Side-chain substitutions in a minibinder for a Vitis ACB domain-containing protein

The target is an ACB domain-containing protein from Vitis, with this sequence: MVEYLEGEVKVKIGIAILNHRYSIEMGLKEEFEEYAEKAKTLPENTTNENKLILYGLYKQATVGNVNTSRPGMFNMRDRAKWDAWKAVEGKSTEEAMNDYITKVKQLLEEAAAAAA

The starting binder is an 89-residue minibinder: SSDDDDDDDDADELFGLRDSKAQAKQRGPLSAADRARLEADLQLIEELIDEAKKLLKKAPKSDKKKRKLYKAQLKFLYAARKRVRAKLQ

Predicted starting complex, target first:
């Protein structure tokens, strides 16, 4: 679309597109950080499976694809965490942030329903 | 109560806020989707820089408002290019 616009208009529209995209990215990052903080209020009986799902998505969102070798057999907790991160390898940063937010919301809703 | 706050390091590890503190800040390789998005952004930015340079070159020196606008647009585009290039490294 921008490629066939005339000079002045092309630059103006292109900058608007870049600004809009940046605004969306910052909004998602803010929501992700909000729900990372809310995840600390999950009850202690939250399953290890769900905690590992959140861990993997968080690593994919903040670091990207797994970048270390699988931990050795003397580090079984670290191996489970690495496996959870490996399981989400390939997700874009935005997908991982959205999936993380969605999962925290689901767990908070389940916790609130159990308390009612 | 302070019990949940006292366990922040363990909770951070399991909720992904800290892995080990030494490794929390290492960047992994970009996903294919992230790289494609950044490369498309970089291509757009470079095209806009070229066009803004042409506009500045063609603008009469007496038209100070247009020249000021084009310089501001270039400054924004150079900053955007730097940010995208840093993410691609």
């Amino acid at each position: 679309m921008v490629e066939y616009l005339e000079g002045e208009v092309k630059v103006k529209i292109g900058i608007a597109i870049l600004n809009h995209r940046y605004s969306i990215e910052m909004g998602l990052k803010e929501e992700f950080e909000e729900y990372a903080e809310k995840a600390k209020t999950l009850p202690e009986n939250t399953t290890n499976e769900n905690k590992l799902i959140l861990y993997g998505l968080y690593k994919q969102a903040t670091v990207g694809n797994v970048n270390t070798s699988r931990p050795g057999m003397f580090n079984m907790r670290d191996r489970a965490k690495w496996d959870a991160w490996k399981a989400v390898e390939g997700k874009s940063t935005e997908e991982a942030m959205n999936d993380y937010i969605t999962k925290v919301k689901q767990l908070l809703e389940e916790a609130a329903a159990a308390a009612a | 109560s302070s019990d949940d706050d006292d366990d922040d390091d363990d909770a951070d590890e399991l909720f992904g806020l800290r892995d080990s503190k030494a490794q929390a800040k290492q960047r992994g390789p970009l996903s294919a989707a992230d790289r494609a998005r950044l490369e498309a952004d970089l291509q757009l930015i470079e095209e806009l820089i070229d066009e803004a340079k042409k506009l500045l070159k063609k603008a009469p020196k007496s038209d100070k408002k247009k020249r000021k606008l084009y310089k501001a647009q270039l400054k924004f585009l150079y900053a955007a290019r730097k940010r995208v290039r840093a993410k691609l490294q």

Every structure and every effect on binding described here comes from computation, not from experiment.

The binder bearing glycine 16 to glutamate, glutamate 51 to arginine and tyrosine 70 to leucine is predicted to underperform the reference, meaning the best design so far, here the starting binder. Arg51 still lies against the target's Gly7 and Val11, but brings a positive charge close to its Lys10. Leu70 lacks the hydroxyl with which tyrosine hydrogen bonds to the target's Glu8, and Glu16 finds no partner. Charge repulsion and the lost bond are both plausible costs.

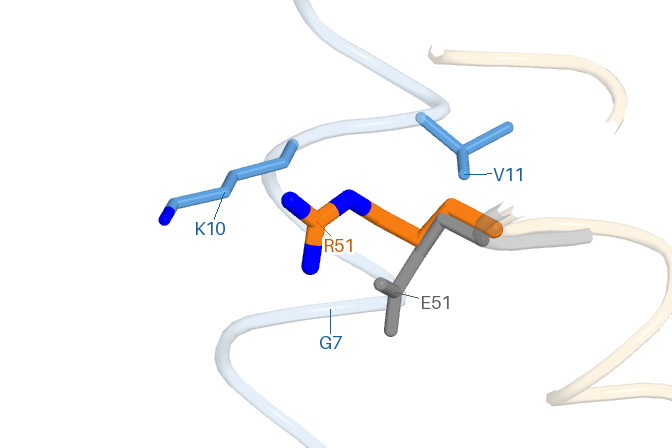
Glutamate 51 to arginine near the target's Gly7, Lys10 and Val11, with the old side chain gray, the new one orange and target residues blue. These views use one predicted model apiece and draw its polar contacts as dashes; the discussion ignores those that don't recur across predictions.

Phenylalanine 15 to asparagine, lysine 54 to arginine and leucine 77 to phenylalanine are together likely to be detrimental to binding. In a binder loop, Phe15 nestles among the target's Ala39, Leu42, Lys51 and Leu54, whereas Asn15 only grazes its Lys40. Position 54 makes no lasting contact either way. Phe77 covers more of the target than leucine does, but the binder shifts and loses the backbone hydrogen bond from its Gly28 to the target's Val63. The reference stands.

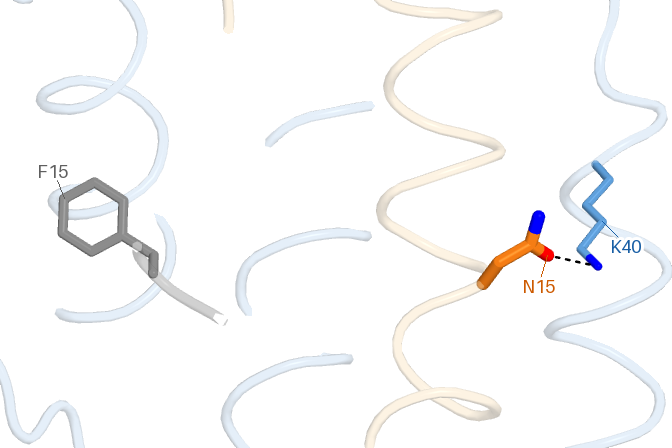
Phenylalanine 15 to asparagine beside the target's Lys40, with the old binder superimposed on the new pose.

The variant with aspartate 12 to asparagine, leucine 30 to isoleucine and isoleucine 45 to leucine is expected to bind less tightly than the reference. Loop positions 12 and 30 are marginal to the interface, and Leu45 meets the target's Leu18 just as isoleucine does. The contacts offer no clear explanation for the decline.

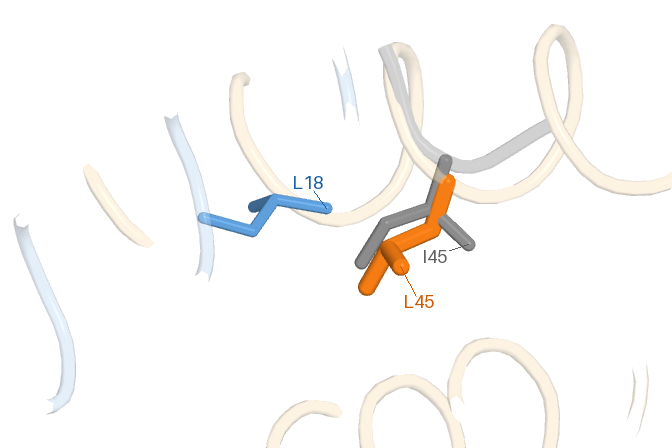
Isoleucine 45 to leucine next to the target's Leu18.

For leucine 17 to alanine, serine 31 to arginine and leucine 55 to tryptophan, the predicted effect on affinity is detrimental. The short Ala17 gives up leucine's contact with the target's Lys40. Arg31 leaves the target's Gly90 for its Gly64 and a hydrogen bond to its Thr93, while the backbone bond to its Val63 disappears, suggesting that the long side chain disturbs the loop's fit. Trp55 gains no new partners for its bulk.

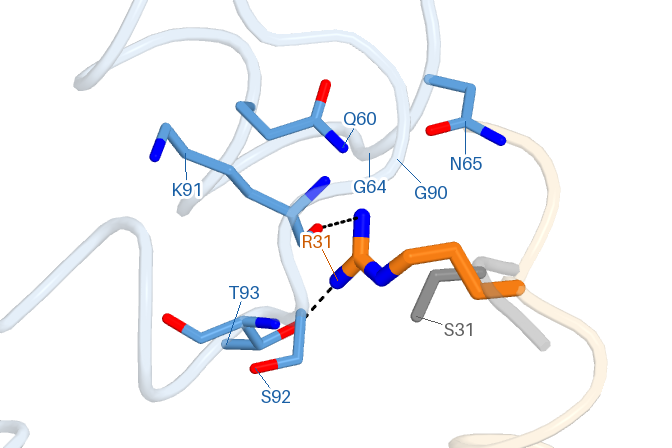
Serine 31 to arginine among target residues including Gly64, Gly90 and Thr93.

The computed effect of aspartate 19 to glutamate, glutamate 47 to arginine and leucine 55 to methionine is negative. Glu19 keeps its charge but loses aspartate's salt bridge to the target's Lys59. In the binder's second helix, Arg47 pairs with the target's Glu3 and Met55 extends to its Val11. Added contacts evidently do not guarantee a better design, and the reference is kept.

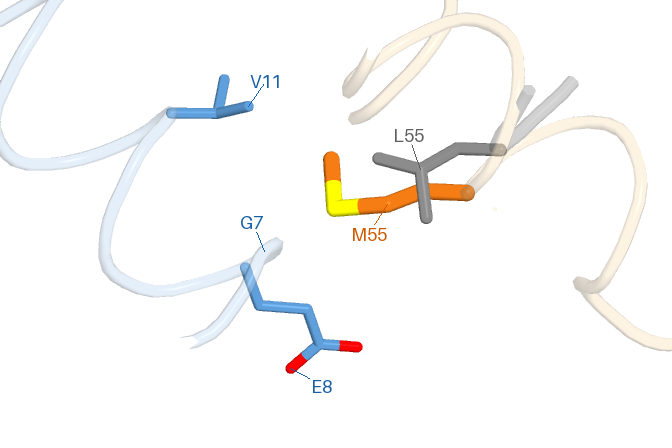
Leucine 55 to methionine against the target's Gly7, Glu8 and Val11.

The binder bearing aspartate 4 to glutamate, glutamate 13 to tyrosine and phenylalanine 76 to leucine is predicted to fall far short of the reference. Position 4 stays clear of the target. Tyr13 trades a salt bridge with the target's Arg77 for contact with its Lys51, Leu52, Tyr55 and Lys81. In the binder's third helix, Phe76 spans the target's Ile15, Leu18 and Asn19, but the smaller leucine only brushes Ile15. The binder shifts, perhaps for want of that broad ring.

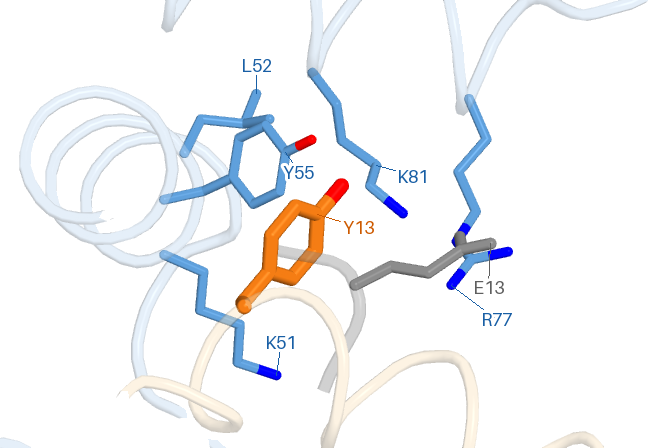
Glutamate 13 to tyrosine among the target's Lys51, Leu52, Tyr55, Arg77 and Lys81.

Aspartate 19 to glutamine, arginine 27 to glutamate and aspartate 41 to lysine are likely to be neutral for binding as a set. Gln19 exchanges the salt bridge with the target's Lys59 for contact with its Tyr58, and position 27 remains peripheral. Asp41 pairs with the target's Arg21, while Lys41 pairs with its Glu25 and leans on its Leu18. Having both charges within reach may explain why the reversal is tolerated. The substitutions are not carried forward.

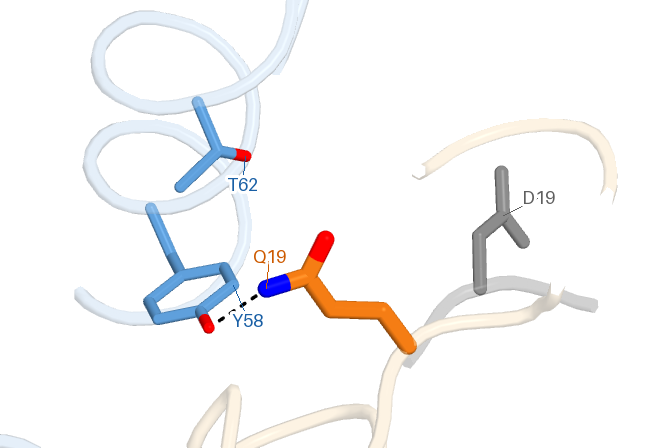
Aspartate 19 to glutamine near the target's Tyr58 and Thr62, with the old binder superimposed on the new pose.

The variant with glutamate 13 to aspartate, aspartate 19 to threonine and leucine 48 to aspartate is expected to bind far less tightly. It cannot be placed reliably on the target, so only the old contacts offer clues. Positions 13 and 19 form salt bridges in the reference, and Leu48 covers the target's Lys10 and Gly14. Burying a carboxylate on this largely nonpolar helix face could be costly, since it must shed its water.

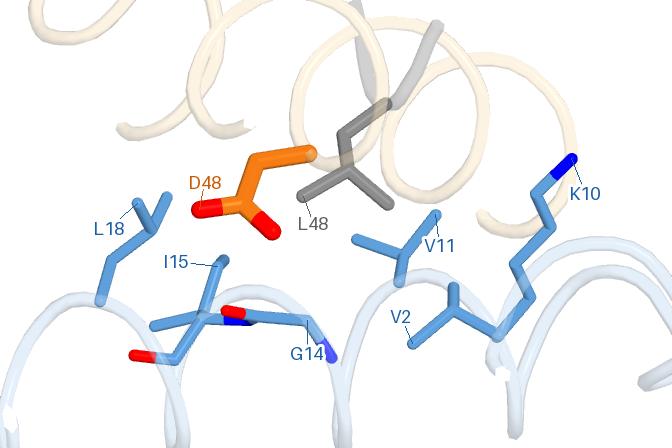
Leucine 48 to aspartate near the target's Lys10, Val11 and Gly14, with the variant placed in the reference pose.

With arginine 27 to asparagine, glutamate 47 to arginine and arginine 83 to glutamine, the modelled effect on affinity is strongly detrimental. Neither replaced arginine has more than a glancing contact, and this time Arg47 sits near the like charge of the target's Lys10. The binder moves, losing contacts with the target's Val63, Gly90 and Ser92. Repulsion may contribute, but the cause of the move is unclear.

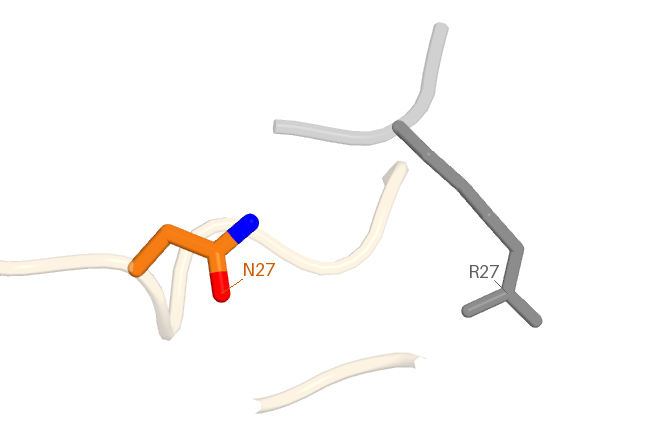
Arginine 27 to asparagine, with the old binder superimposed on the new pose and no target residue near enough to draw.

The predicted effect of alanine 24 to glutamate, arginine 37 to lysine and leucine 48 to phenylalanine is strongly negative. Position 24 has no steady partner. Lys37 hydrogen bonds to the target's Ser92 but loses arginine's salt bridge to its Glu94, so charge alone does not preserve that pairing. Phe48 meets the same residues as leucine, while the binder's Leu44 parts from the target's Leu18, possibly through crowding.

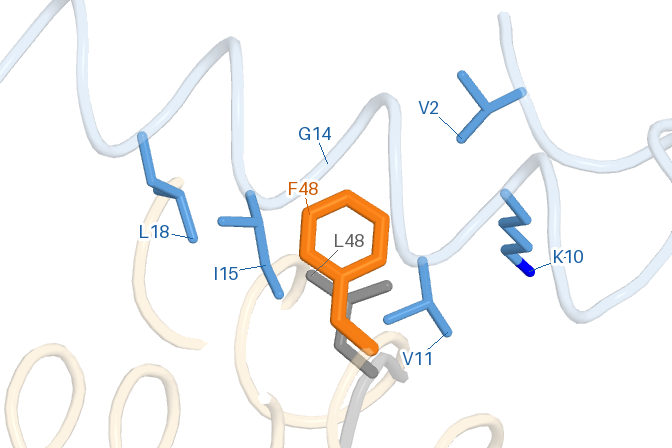
Leucine 48 to phenylalanine over the target's Lys10, Val11, Gly14, Ile15 and Leu18.

The binder bearing aspartate 34 to glutamine, arginine 37 to tyrosine and isoleucine 45 to methionine performs far below the reference in the prediction, and no trustworthy arrangement of the complex emerges. In the reference, Asp34 rests against the target's Ser92 and hydrogen bonds to its Thr93, including the backbone. Replacing it along with Arg37 probably dismantles a polar anchor, though Met45 could also interfere at the target's Leu18.

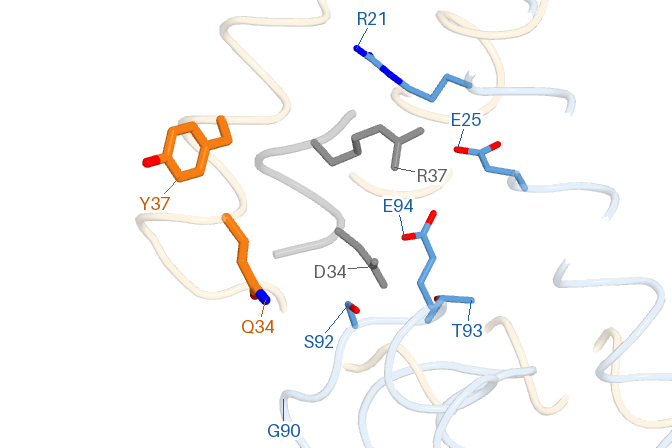
Aspartate 34 to glutamine and arginine 37 to tyrosine near the target's Ser92, Thr93 and Glu94, with the variant placed in the reference pose.

Glutamine 26 to glutamate, alanine 52 to phenylalanine and phenylalanine 76 to leucine are likely to be very detrimental to binding. The binder's position is again uncertain. Gln26 is peripheral, but Ala52 directly faces the target's Val11, where a ring may not fit. Leucine at 76 recurs in a large decline, which suggests, without isolating it, that the phenylalanine matters.

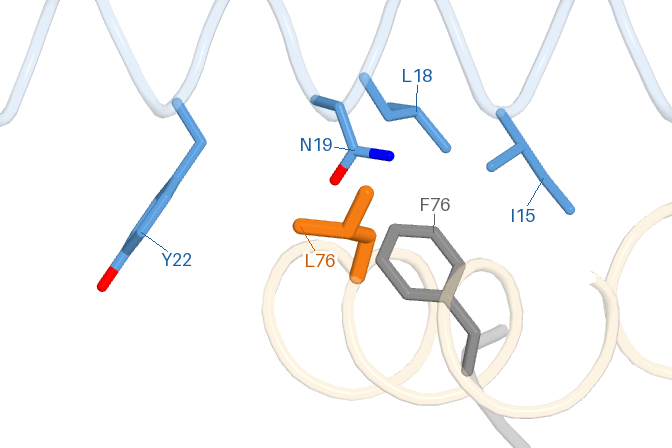
Phenylalanine 76 to leucine near the target's Ile15, Leu18, Asn19 and Tyr22, with the variant placed in the reference pose.

The variant with aspartate 19 to threonine, leucine 30 to tyrosine and aspartate 34 to methionine is expected to bind much more weakly than the reference. None of the new side chains holds a contact, and the binder shifts away from the target's Val63 and Gly90. Methionine cannot reproduce aspartate's hydrogen bonds to the target's Thr93, again pointing to Asp34 as a probable anchor.

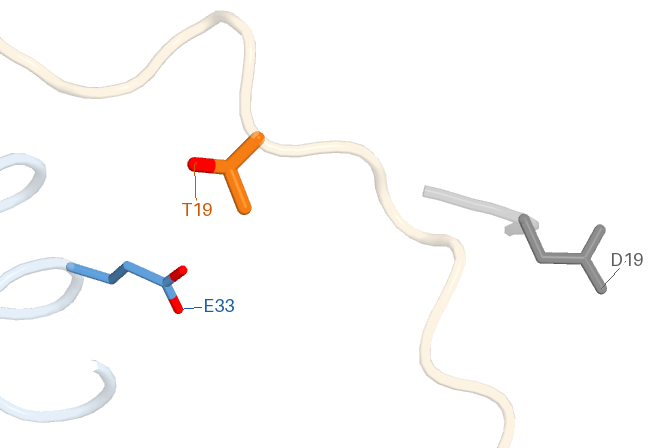
Aspartate 19 to threonine near the target's Glu33, with the old binder superimposed on the new pose.

For proline 29 to threonine, serine 31 to asparagine and arginine 37 to glutamate, the computed effect on affinity is severely detrimental. Pro29 lies against the target's Asn65 and Asn67, with a backbone hydrogen bond to Asn65, and Ser31 meets its Gly90. These contacts vanish as the binder shifts, perhaps because proline's rigidity shapes the loop. Glu37 also forfeits the salt bridge to the target's Glu94 without forming one to its Arg21.

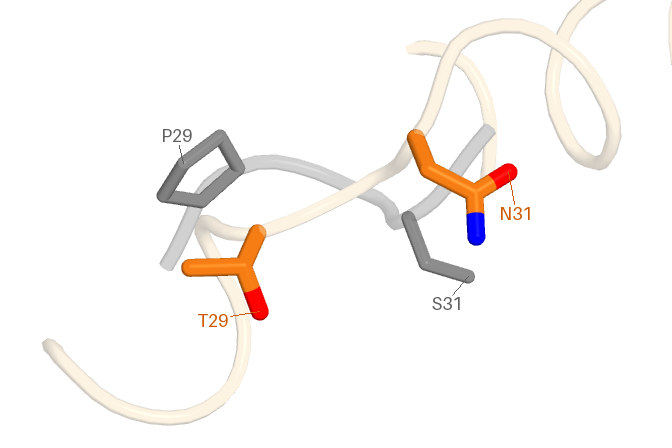
Serine 31 to asparagine and proline 29 to threonine, with the old binder superimposed on the new pose and no target residue near enough to draw.

The predicted effect of leucine 44 to phenylalanine, leucine 48 to asparagine and leucine 77 to phenylalanine is positive, and this variant becomes the reference. Where Leu44 reaches only the target's Leu18, Phe44 also covers its Gly14 and Ile17. Phe77 spreads from the target's Ile15 to its Val11, Gly14 and Leu18. Glycine leaves a shallow hollow on a helix that flat rings can fill, and the neutral, lightly touching Asn48 may leave them room. Phe77 also appeared in a losing variant, so the credit belongs to the combination.

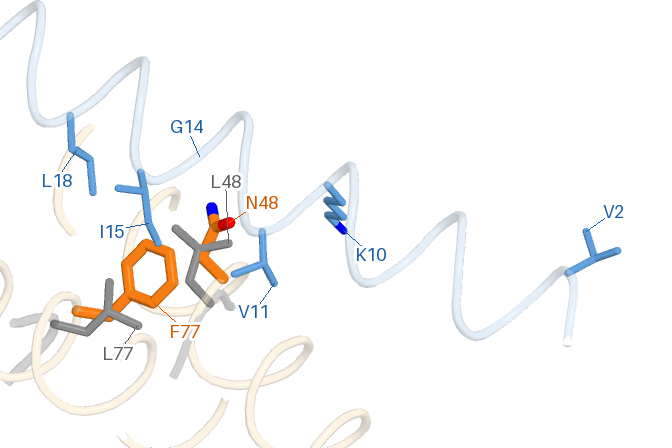
Leucine 77 to phenylalanine and leucine 48 to asparagine around the target's Val11, Gly14, Ile15 and Leu18.

The binder bearing phenylalanine 15 to asparagine, glutamine 23 to alanine and alanine 33 to proline is predicted to outperform this new reference and replaces it. Pro33 settles against the target's Ser92 and may stiffen the start of the binder's second helix, while Pro29 regains contact with the target's Asn67. Yet Asn15 gives up close contact with the target's Leu42, Lys51 and Leu54 and a backbone bond to its Tyr100, and Ala23 loses a hydrogen bond to its Lys59. The contacts explain the gain only partly. Asn15 appeared in an earlier decline, so its effect depends on context or is outweighed by its companions.

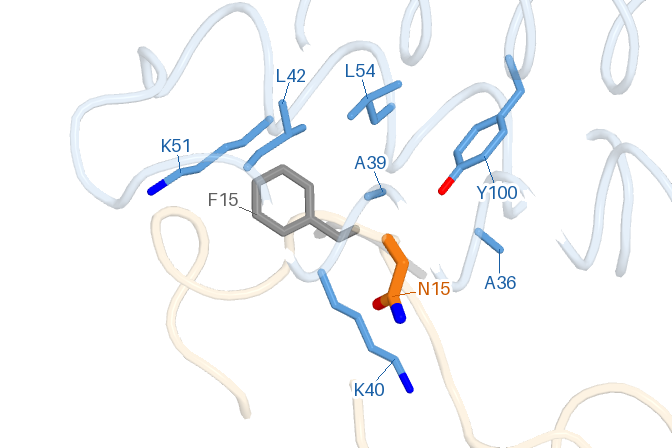
Phenylalanine 15 to asparagine among target residues including Ala39, Lys40, Leu42, Leu54 and Tyr100.

This variant is the best overall, with a confidently modelled interface and far better predicted binding than the start. It carries Asn15, Ala23, Pro33, Phe44, Asn48 and Phe77: SSDDDDDDDDADELNGLRDSKAAAKQRGPLSAPDRARLEADLQFIEENIDEAKKLLKKAPKSDKKKRKLYKAQLKFFYAARKRVRAKLQ

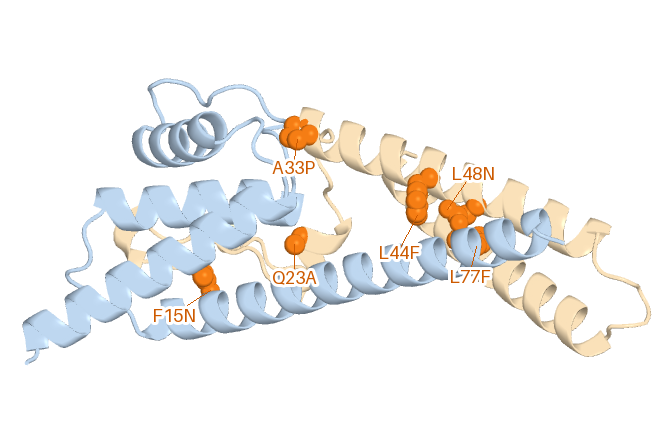
The final complex, with the target pale blue, the binder pale orange and the side chains that differ from the start as orange spheres.

Because substitutions always come in groups, preferences at single positions remain inferences. The predictions favor broad nonpolar coverage of the target's helix from Val11 to Leu18, with phenylalanines at binder positions 44, 76 and 77, isoleucine at 45, a small neutral residue at 48 and alanine at 52. Further along, they favor keeping the binder's Glu51 and Leu55, with its Lys66 and Tyr70 engaging the target's Glu8.

They also favor a precise polar anchor: the binder's Gly28 and Pro29 bonding through the backbone to the target's Val63 and Asn65, its Ser31 and Pro33 against the target's Gly90 and Ser92, its Asp34 bonded to the target's Thr93, and its Arg37 paired with the target's Glu94. Binder positions 15 and 41 appear more adaptable. The predictions disfavor replacing Asp34 or Arg37, shrinking Phe76, putting a carboxylate or a ring at 48, and bringing positive charge near the target's Lys10.